Interviewer: What surface does the binder cover on this target, a dehydrogenase from Flavobacteriaceae?

Designer: A largely hydrophobic patch of sheet and neighbouring helix, with polar residues around its rim. Every structure and binding outcome here comes from computation, not measurement.

Interviewer: The target sequence is MSKNILLIGGSHGIGNAIVRHMHGDNNLFVASRENENLPDGVTHISFDALTDELDTSALPESLDGFVYCPGSINLKPFKMLKQQHFEDDMNINFFSMLKVTRAVLPLLTKEGTSSMVYFSTVAVGTGMPFHTSVAAAKGAIEGFAKALAAEYAPTIRVNVIAPHR

The starting minibinder is MPDEVIEVVERRLGGREYRFELRALDDDRRRLTVEVDDPDALAAAAAVSLAIDDIFPEALAGYAVEDSPVRARPGGVYVGEQVFRRAD

This is the structural model for those sequences.
């Protein structure tokens, strides 16, 4: 089953692992700052999630999948976190994600069903020391994703993956 | 009855063998269990999420994801769960 899948972030970390797992079976489009470590056949779009608007003209008219991988983690005791640390985590984890999601949504509603994938952390549900900033930002993703899933069911599935220990 | 197996599916995704078990939790909810020998559990969970309608074109029609925890077992076997709720 060959699908058109857009990944934000795919040159490192979890995004690259997904690309390597899926590129043989699917048509992958990777929007990221760098194109190193991308297998042959993957389409790269130069894109910085914090500063750029996504150029959708390089994408097919219809997408079957969307994955948002960018994130940051400021792990510190609450007394050591400044307001700016919370804002930084919200910007990359949530507001940048929101902007890209809005840009790609029209491509995900054109044919059949499609899937969107976001990432959270177990710290949202469990409560973990030093995670106040990252848990707040990932909690915002979870809340947004649940609402979006309800709004677009059954056309778009919206999944949030939360790793457990 | 609740907790009965609805469907067991085996699929090859990304060169790896996946085993899926879909089980009724109650009249409104279904639990998917996923097993694959893949040390990269998050990539496997993403691949499953993106392929789910090809794997279960009928049994999950009209269901929405409610919960998607990801766990890894010792020895590199990924075991994941996804819980789906009837959308209407």

In the first step, does mutating the binder with p.Asp40Tyr + p.Ala45Ser give stronger or weaker binding?

Designer: Neither, it is predicted about on par, so the start stays. Tyr40 rests against the target's Ile14 and Ala17, which the loop aspartate only grazed, while Ser45 meets target Ile161 as alanine did. The extra contact brings no evident gain.

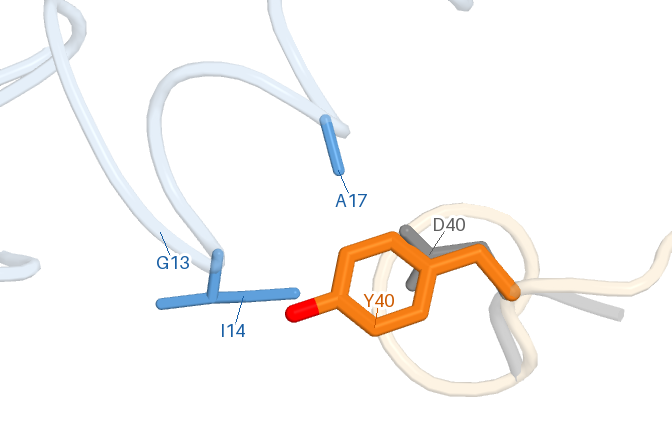
The p.Asp40Tyr mutation near target Ile14 and Ala17, with the old side chain gray, the new orange and target residues blue. The close-ups each come from a single predicted structure, whose polar contacts are dashed; the description keeps to bonds found in a majority of the models.

Interviewer: Is p.Leu60Pro + p.Ala87Pro a weaker or stronger partner?

Designer: Far weaker, the prediction says, with no reliable placement on the target. Leu60's backbone hydrogen-bonded to target Arg157, while Ala87 only brushed target Ala153. Proline could distort either loop.

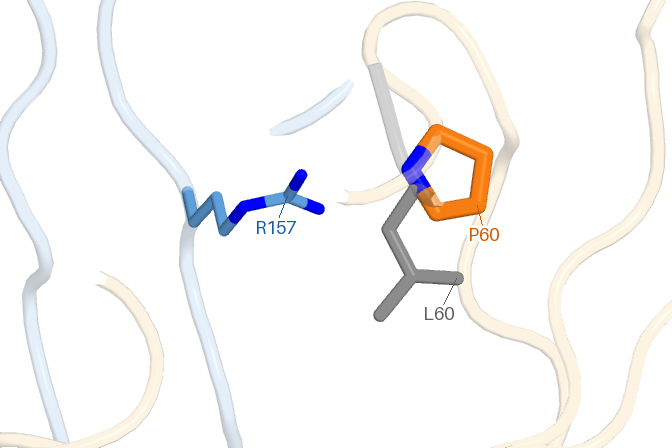
The p.Leu60Pro mutation by target Arg157, overlaid on the earlier pose.

Interviewer: Would p.Tyr18Trp + p.Tyr63Ser tighten or loosen the grip?

Designer: Loosen it, as modelled. Tyr18, on a binder strand, lay against target His21 and hydrogen-bonded to it; tryptophan does neither. Ser63 keeps the backbone bond to target Arg157 and adds another, but binder Gly14 loses its bond to target Asp25.

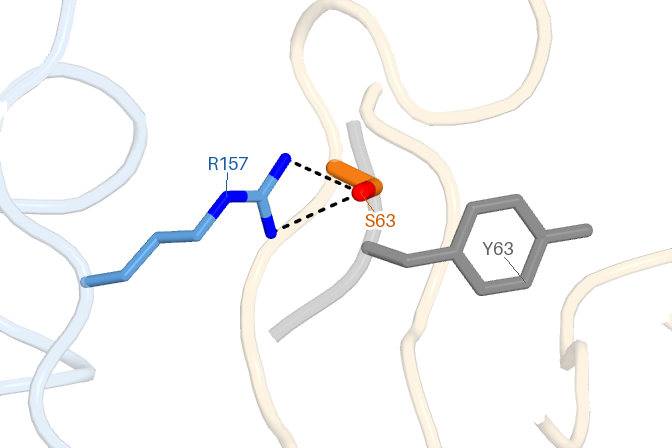
The p.Tyr63Ser mutation beside target Arg157.

Interviewer: Pick the word for p.Leu13His + p.Leu60Trp: stronger or weaker?

Designer: Weaker, by prediction. His13 gives up a faint touch on target His21 and Asp25, and Trp60 loses the backbone bond to target Arg157. The binder's Tyr18 and Tyr63 lose their bonds too.

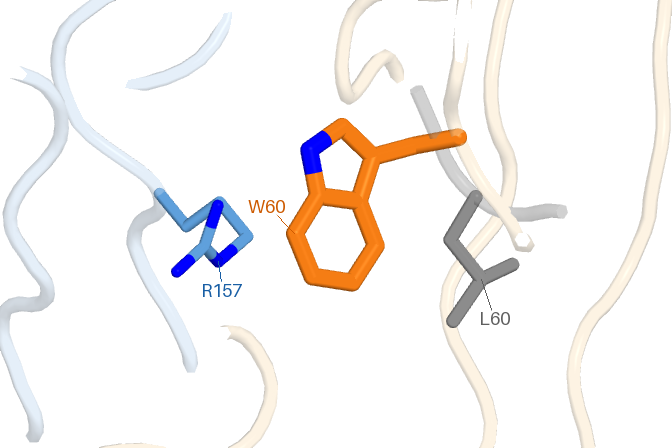
The p.Leu60Trp half of the pair, near target Arg157.

Interviewer: Is p.Leu60Trp alone stronger or weaker than the best design so far?

Designer: Far weaker, computationally. Tryptophan leans on target Arg157 without the backbone bond, so its bulk may displace the loop. The contacts don't explain why the pair suffered less.

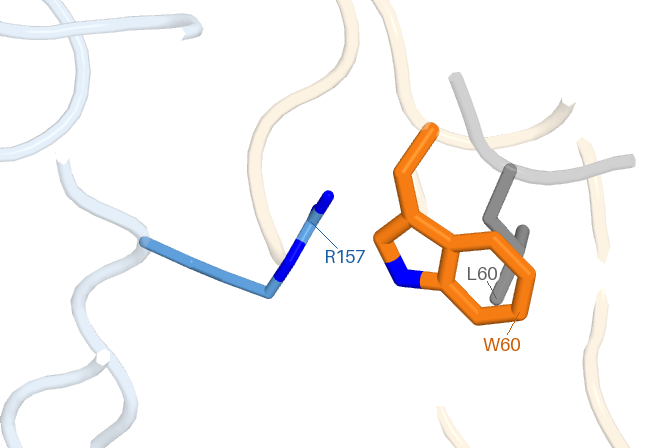
The lone p.Leu60Trp mutation beside target Arg157.

Interviewer: Does p.Tyr18Ile make a weaker or stronger partner?

Designer: Weaker, the model suggests. Like tryptophan, isoleucine loses hold of target His21. Tyrosine's ring and hydroxyl seem well sized to both touch and hydrogen-bond to that histidine.

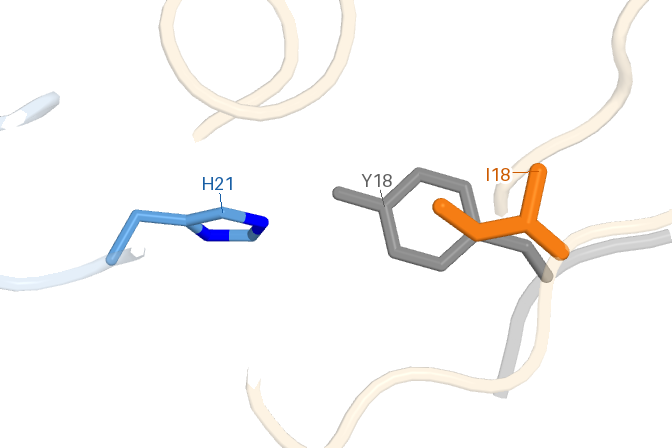
The p.Tyr18Ile mutation near target His21.

Interviewer: Would p.Leu50Tyr + p.Ala64Asp tighten or loosen the hold?

Designer: Loosen it greatly, with no dependable complex predicted. Leu50, on the binder's helix, filled a pocket of target Ile5, Met22, Gly65, Val67 and Val117, whereas Ala64 hardly reached target Arg157. I suspect tyrosine overfills the pocket, though the aspartate may contribute.

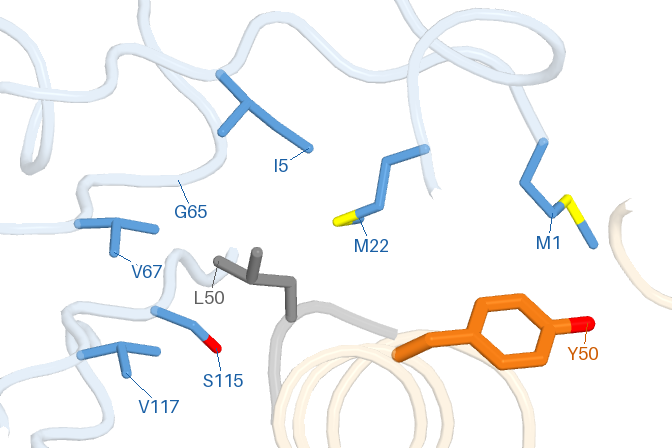
The p.Leu50Tyr mutation among target Ile5, Met22, Val67 and Val117, overlaid on the earlier pose.

Interviewer: Which word fits p.Ser68Asn + p.Ala72Pro, stronger or weaker?

Designer: Stronger in prediction, and it becomes the best design so far. Where serine only skimmed the target, Asn68 hydrogen-bonds to the backbone of target Val158 and Val160, a natural job for an amide. Pro72 adds contact with target Ile161, and binder Pro69 settles against target Glu142, Val160 and Ala162. The mutations' shares can't be separated.

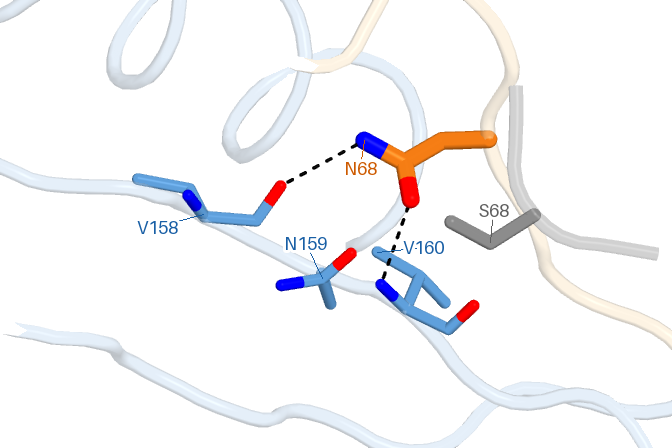
The p.Ser68Asn mutation along target Val158, Asn159 and Val160, with the old binder overlaid on the new pose.

Interviewer: On that new base, is p.Leu42Met stronger or weaker?

Designer: Predicted weaker. This helix position keeps target Ile14 and Pro163 and gains Phe119 and Ile161, but binder Asn68 trades its bond to target Val158 for one to Asn159. The longer side chain may nudge the binder out of place.

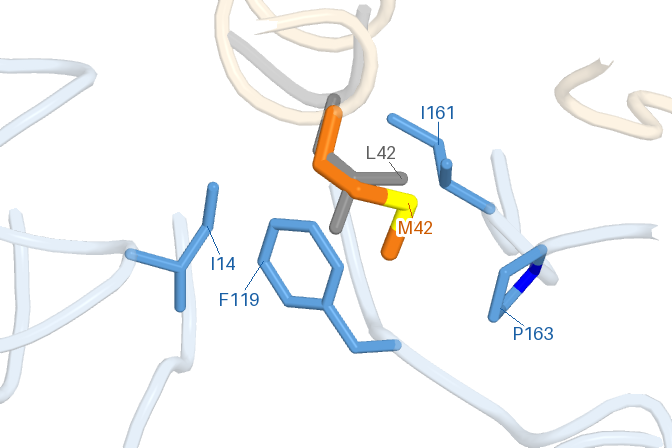
The p.Leu42Met mutation among target Ile14, Phe119, Ile161 and Pro163.

Interviewer: Is p.Leu60Asp a weaker or stronger partner?

Designer: Far weaker, it appears: no convincing pose is predicted, despite the opposite charge of target Arg157. Leucine's bond there uses its backbone, but given proline and tryptophan too, I infer that its hydrophobic shape positions the loop.

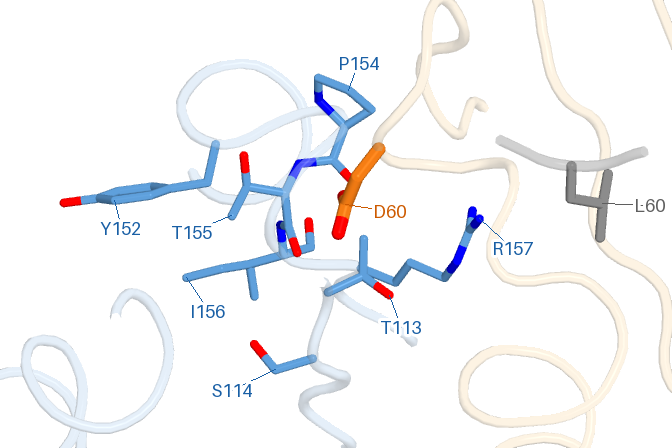
The p.Leu60Asp mutation near target Pro154 and Arg157, overlaid on the earlier pose.

Interviewer: Would p.Tyr63Asp tighten or loosen the grip?

Designer: Loosen it sharply, in the model, which cannot place the binder with confidence. Tyr63 also bonded to target Arg157 through its backbone. Swapping the ring for a charge may unsettle its strand.

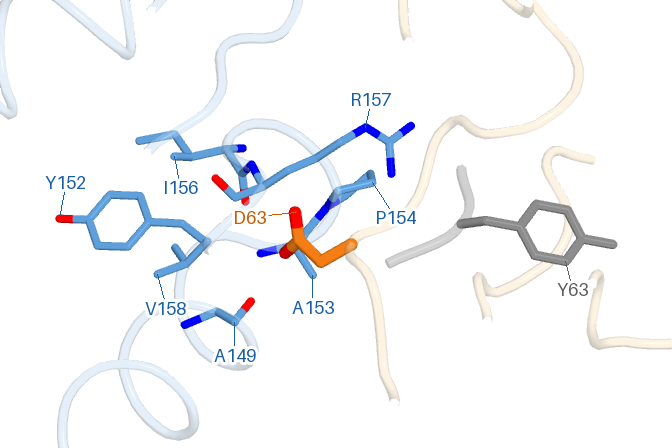
The p.Tyr63Asp mutation near target Ala153, Arg157 and Val158, overlaid on the earlier pose.

Interviewer: Choose a word for p.Pro69Val: stronger or weaker?

Designer: Stronger, by a large predicted margin, and it is carried forward. Of proline's contacts, valine keeps only target Glu142. But binder Asn68 gains a bond to the backbone of target Ala145 and pairs backbone to backbone with target Val160. Removing proline's ring probably lets the loop lie like a strand along the target's sheet.

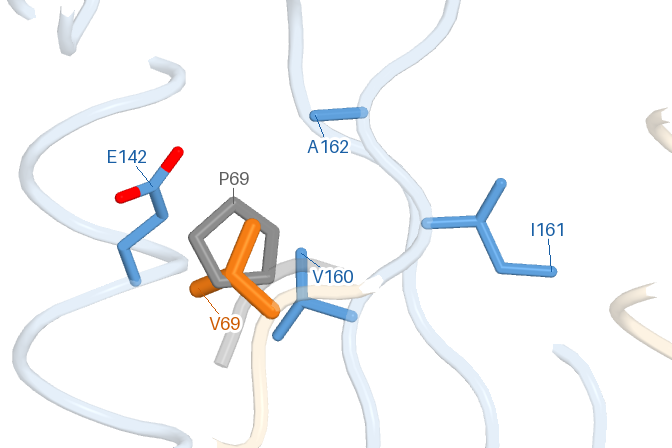
The p.Pro69Val mutation near target Glu142, Val160 and Ala162.

Interviewer: Is p.Ala47Met + p.Gln82Ala stronger or weaker than the best design so far?

Designer: Far weaker, as computed. Met47 reaches target His21 as well as Met22, possibly crowding out binder Tyr18, which loses His21. Ala82 drops glutamine's hydrogen bond to target Asn159, and binder Ser49 loses its bond to target Ser115. Either mutation could be responsible.

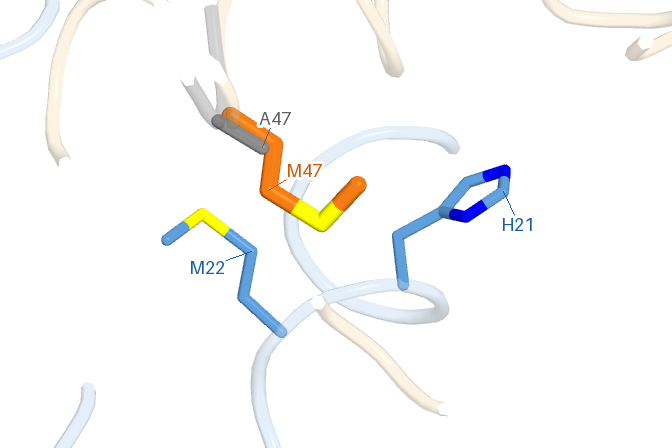
The p.Ala47Met mutation beside target His21 and Met22.

Interviewer: Is p.Ser49Ala a weaker or stronger partner?

Designer: Apparently neither, so the best design so far stands. This helix residue bonds to target Ser115 through its backbone, which alanine preserves, and the prediction suggests the hydroxyl is dispensable.

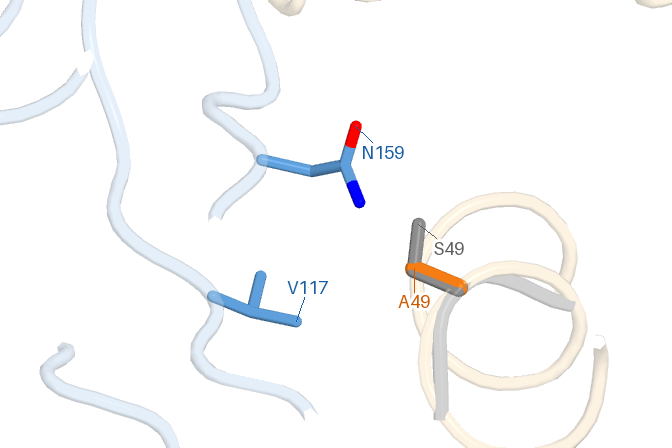
The p.Ser49Ala mutation near target Val117 and Asn159.

Interviewer: Would p.Ala47Asp + p.Asp53Gly tighten or loosen the hold?

Designer: Loosen it, the prediction indicates. Asp47 bonds to target His21, but binder Tyr18 again loses that residue. Gly53 gains a backbone bond to target Ser115 while giving up aspartate's salt bridge with target Arg157 and hydrogen bond to Thr113. The new bonds seem poor compensation.

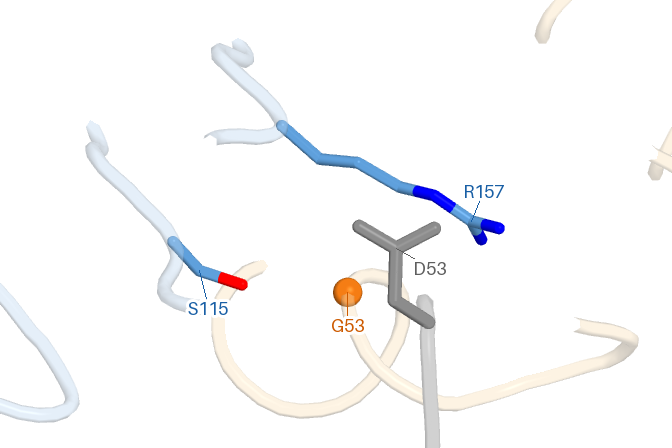
The p.Asp53Gly mutation near target Ser115 and Arg157, with the old binder overlaid on the new pose.

Interviewer: What's the word for p.Ala64Arg, stronger or weaker?

Designer: Neither; about equal in the model, and not kept. Arginine rests on target Ala153, which alanine scarcely reached, but forms no salt bridge. This strand position seems peripheral.

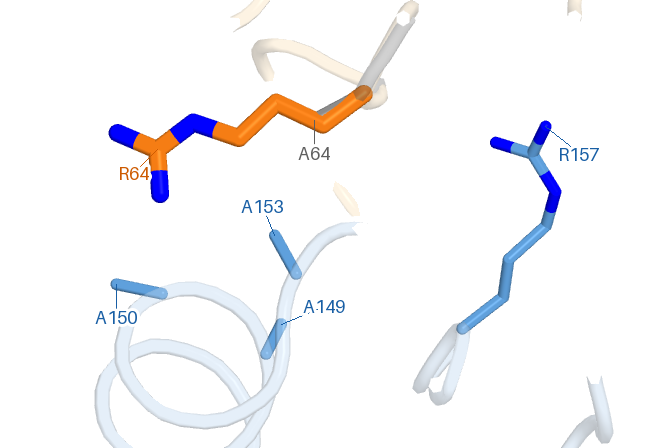
The p.Ala64Arg mutation near target Ala153 and Arg157.

Interviewer: Is p.Ala43Pro + p.Val70Arg a stronger or weaker binder?

Designer: Neither, it is predicted about level, and is set aside. Pro43 keeps target Ala17 and His21 but loses Ile18. Arg70 loses target Ile161 yet retains the backbone pairing with Val160 and Ala162, which may matter more than its side chain.

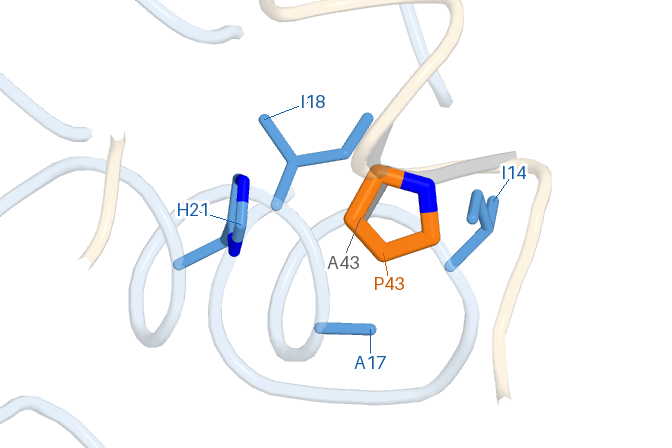
The p.Ala43Pro mutation near target Ala17, Ile18 and His21.

Interviewer: Is p.Ala45Phe + p.Tyr63Trp a weaker or stronger partner?

Designer: Weaker, by the model's account. Phe45 makes less contact with target Ile161 than alanine did, perhaps for lack of room. Trp63 keeps the backbone bond to target Arg157, while binder Tyr18 no longer lies against target His21. Neither mutation is isolated.

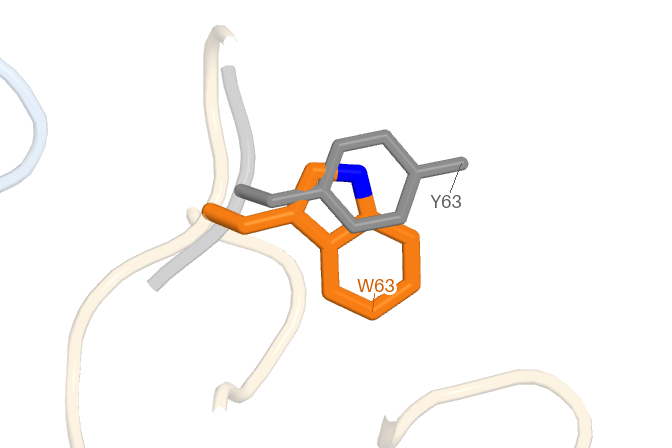
The p.Tyr63Trp mutation, with no target residue close enough to draw.

Interviewer: Which design comes out best overall?

Designer: The one carrying p.Ser68Asn + p.Pro69Val + p.Ala72Pro, predicted to bind far better than the start, with a confidently modelled interface.

Its sequence is MPDEVIEVVERRLGGREYRFELRALDDDRRRLTVEVDDPDALAAAAAVSLAIDDIFPEALAGYAVEDNVVRPRPGGVYVGEQVFRRAD

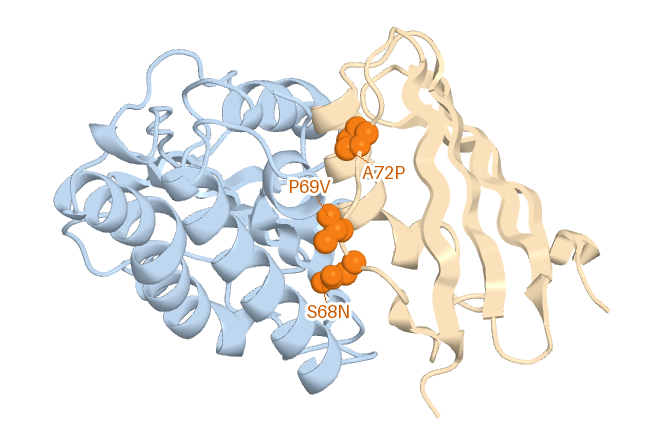
The final complex, with the target pale blue, the binder pale orange and the changed side chains as orange spheres.

Interviewer: So what does this target want from a binder?

Designer: The predictions favor a helix that fits its hydrophobic patch without crowding: Leu50 in the pocket by target Val67 and Val117, Leu42 against target Ile14, and small residues at binder positions 45 and 47. Alongside, they favor a loop that pairs with the target's backbone at Val160 and Ala162, with Asn68 supplying an amide, valine replacing proline at 69, and Pro72 against target Ile161.

At the rim, the preferred designs keep Tyr18 on target His21, Asp53 paired with target Arg157, Gln82 bonded to target Asn159, and Leu60 and Tyr63 presenting their backbones to that same arginine. The predictions argue against aspartate at binder position 60 or 63, tryptophan at 60, and added bulk on the helix face. More contact alone isn't enough, especially when it costs an existing hydrogen bond.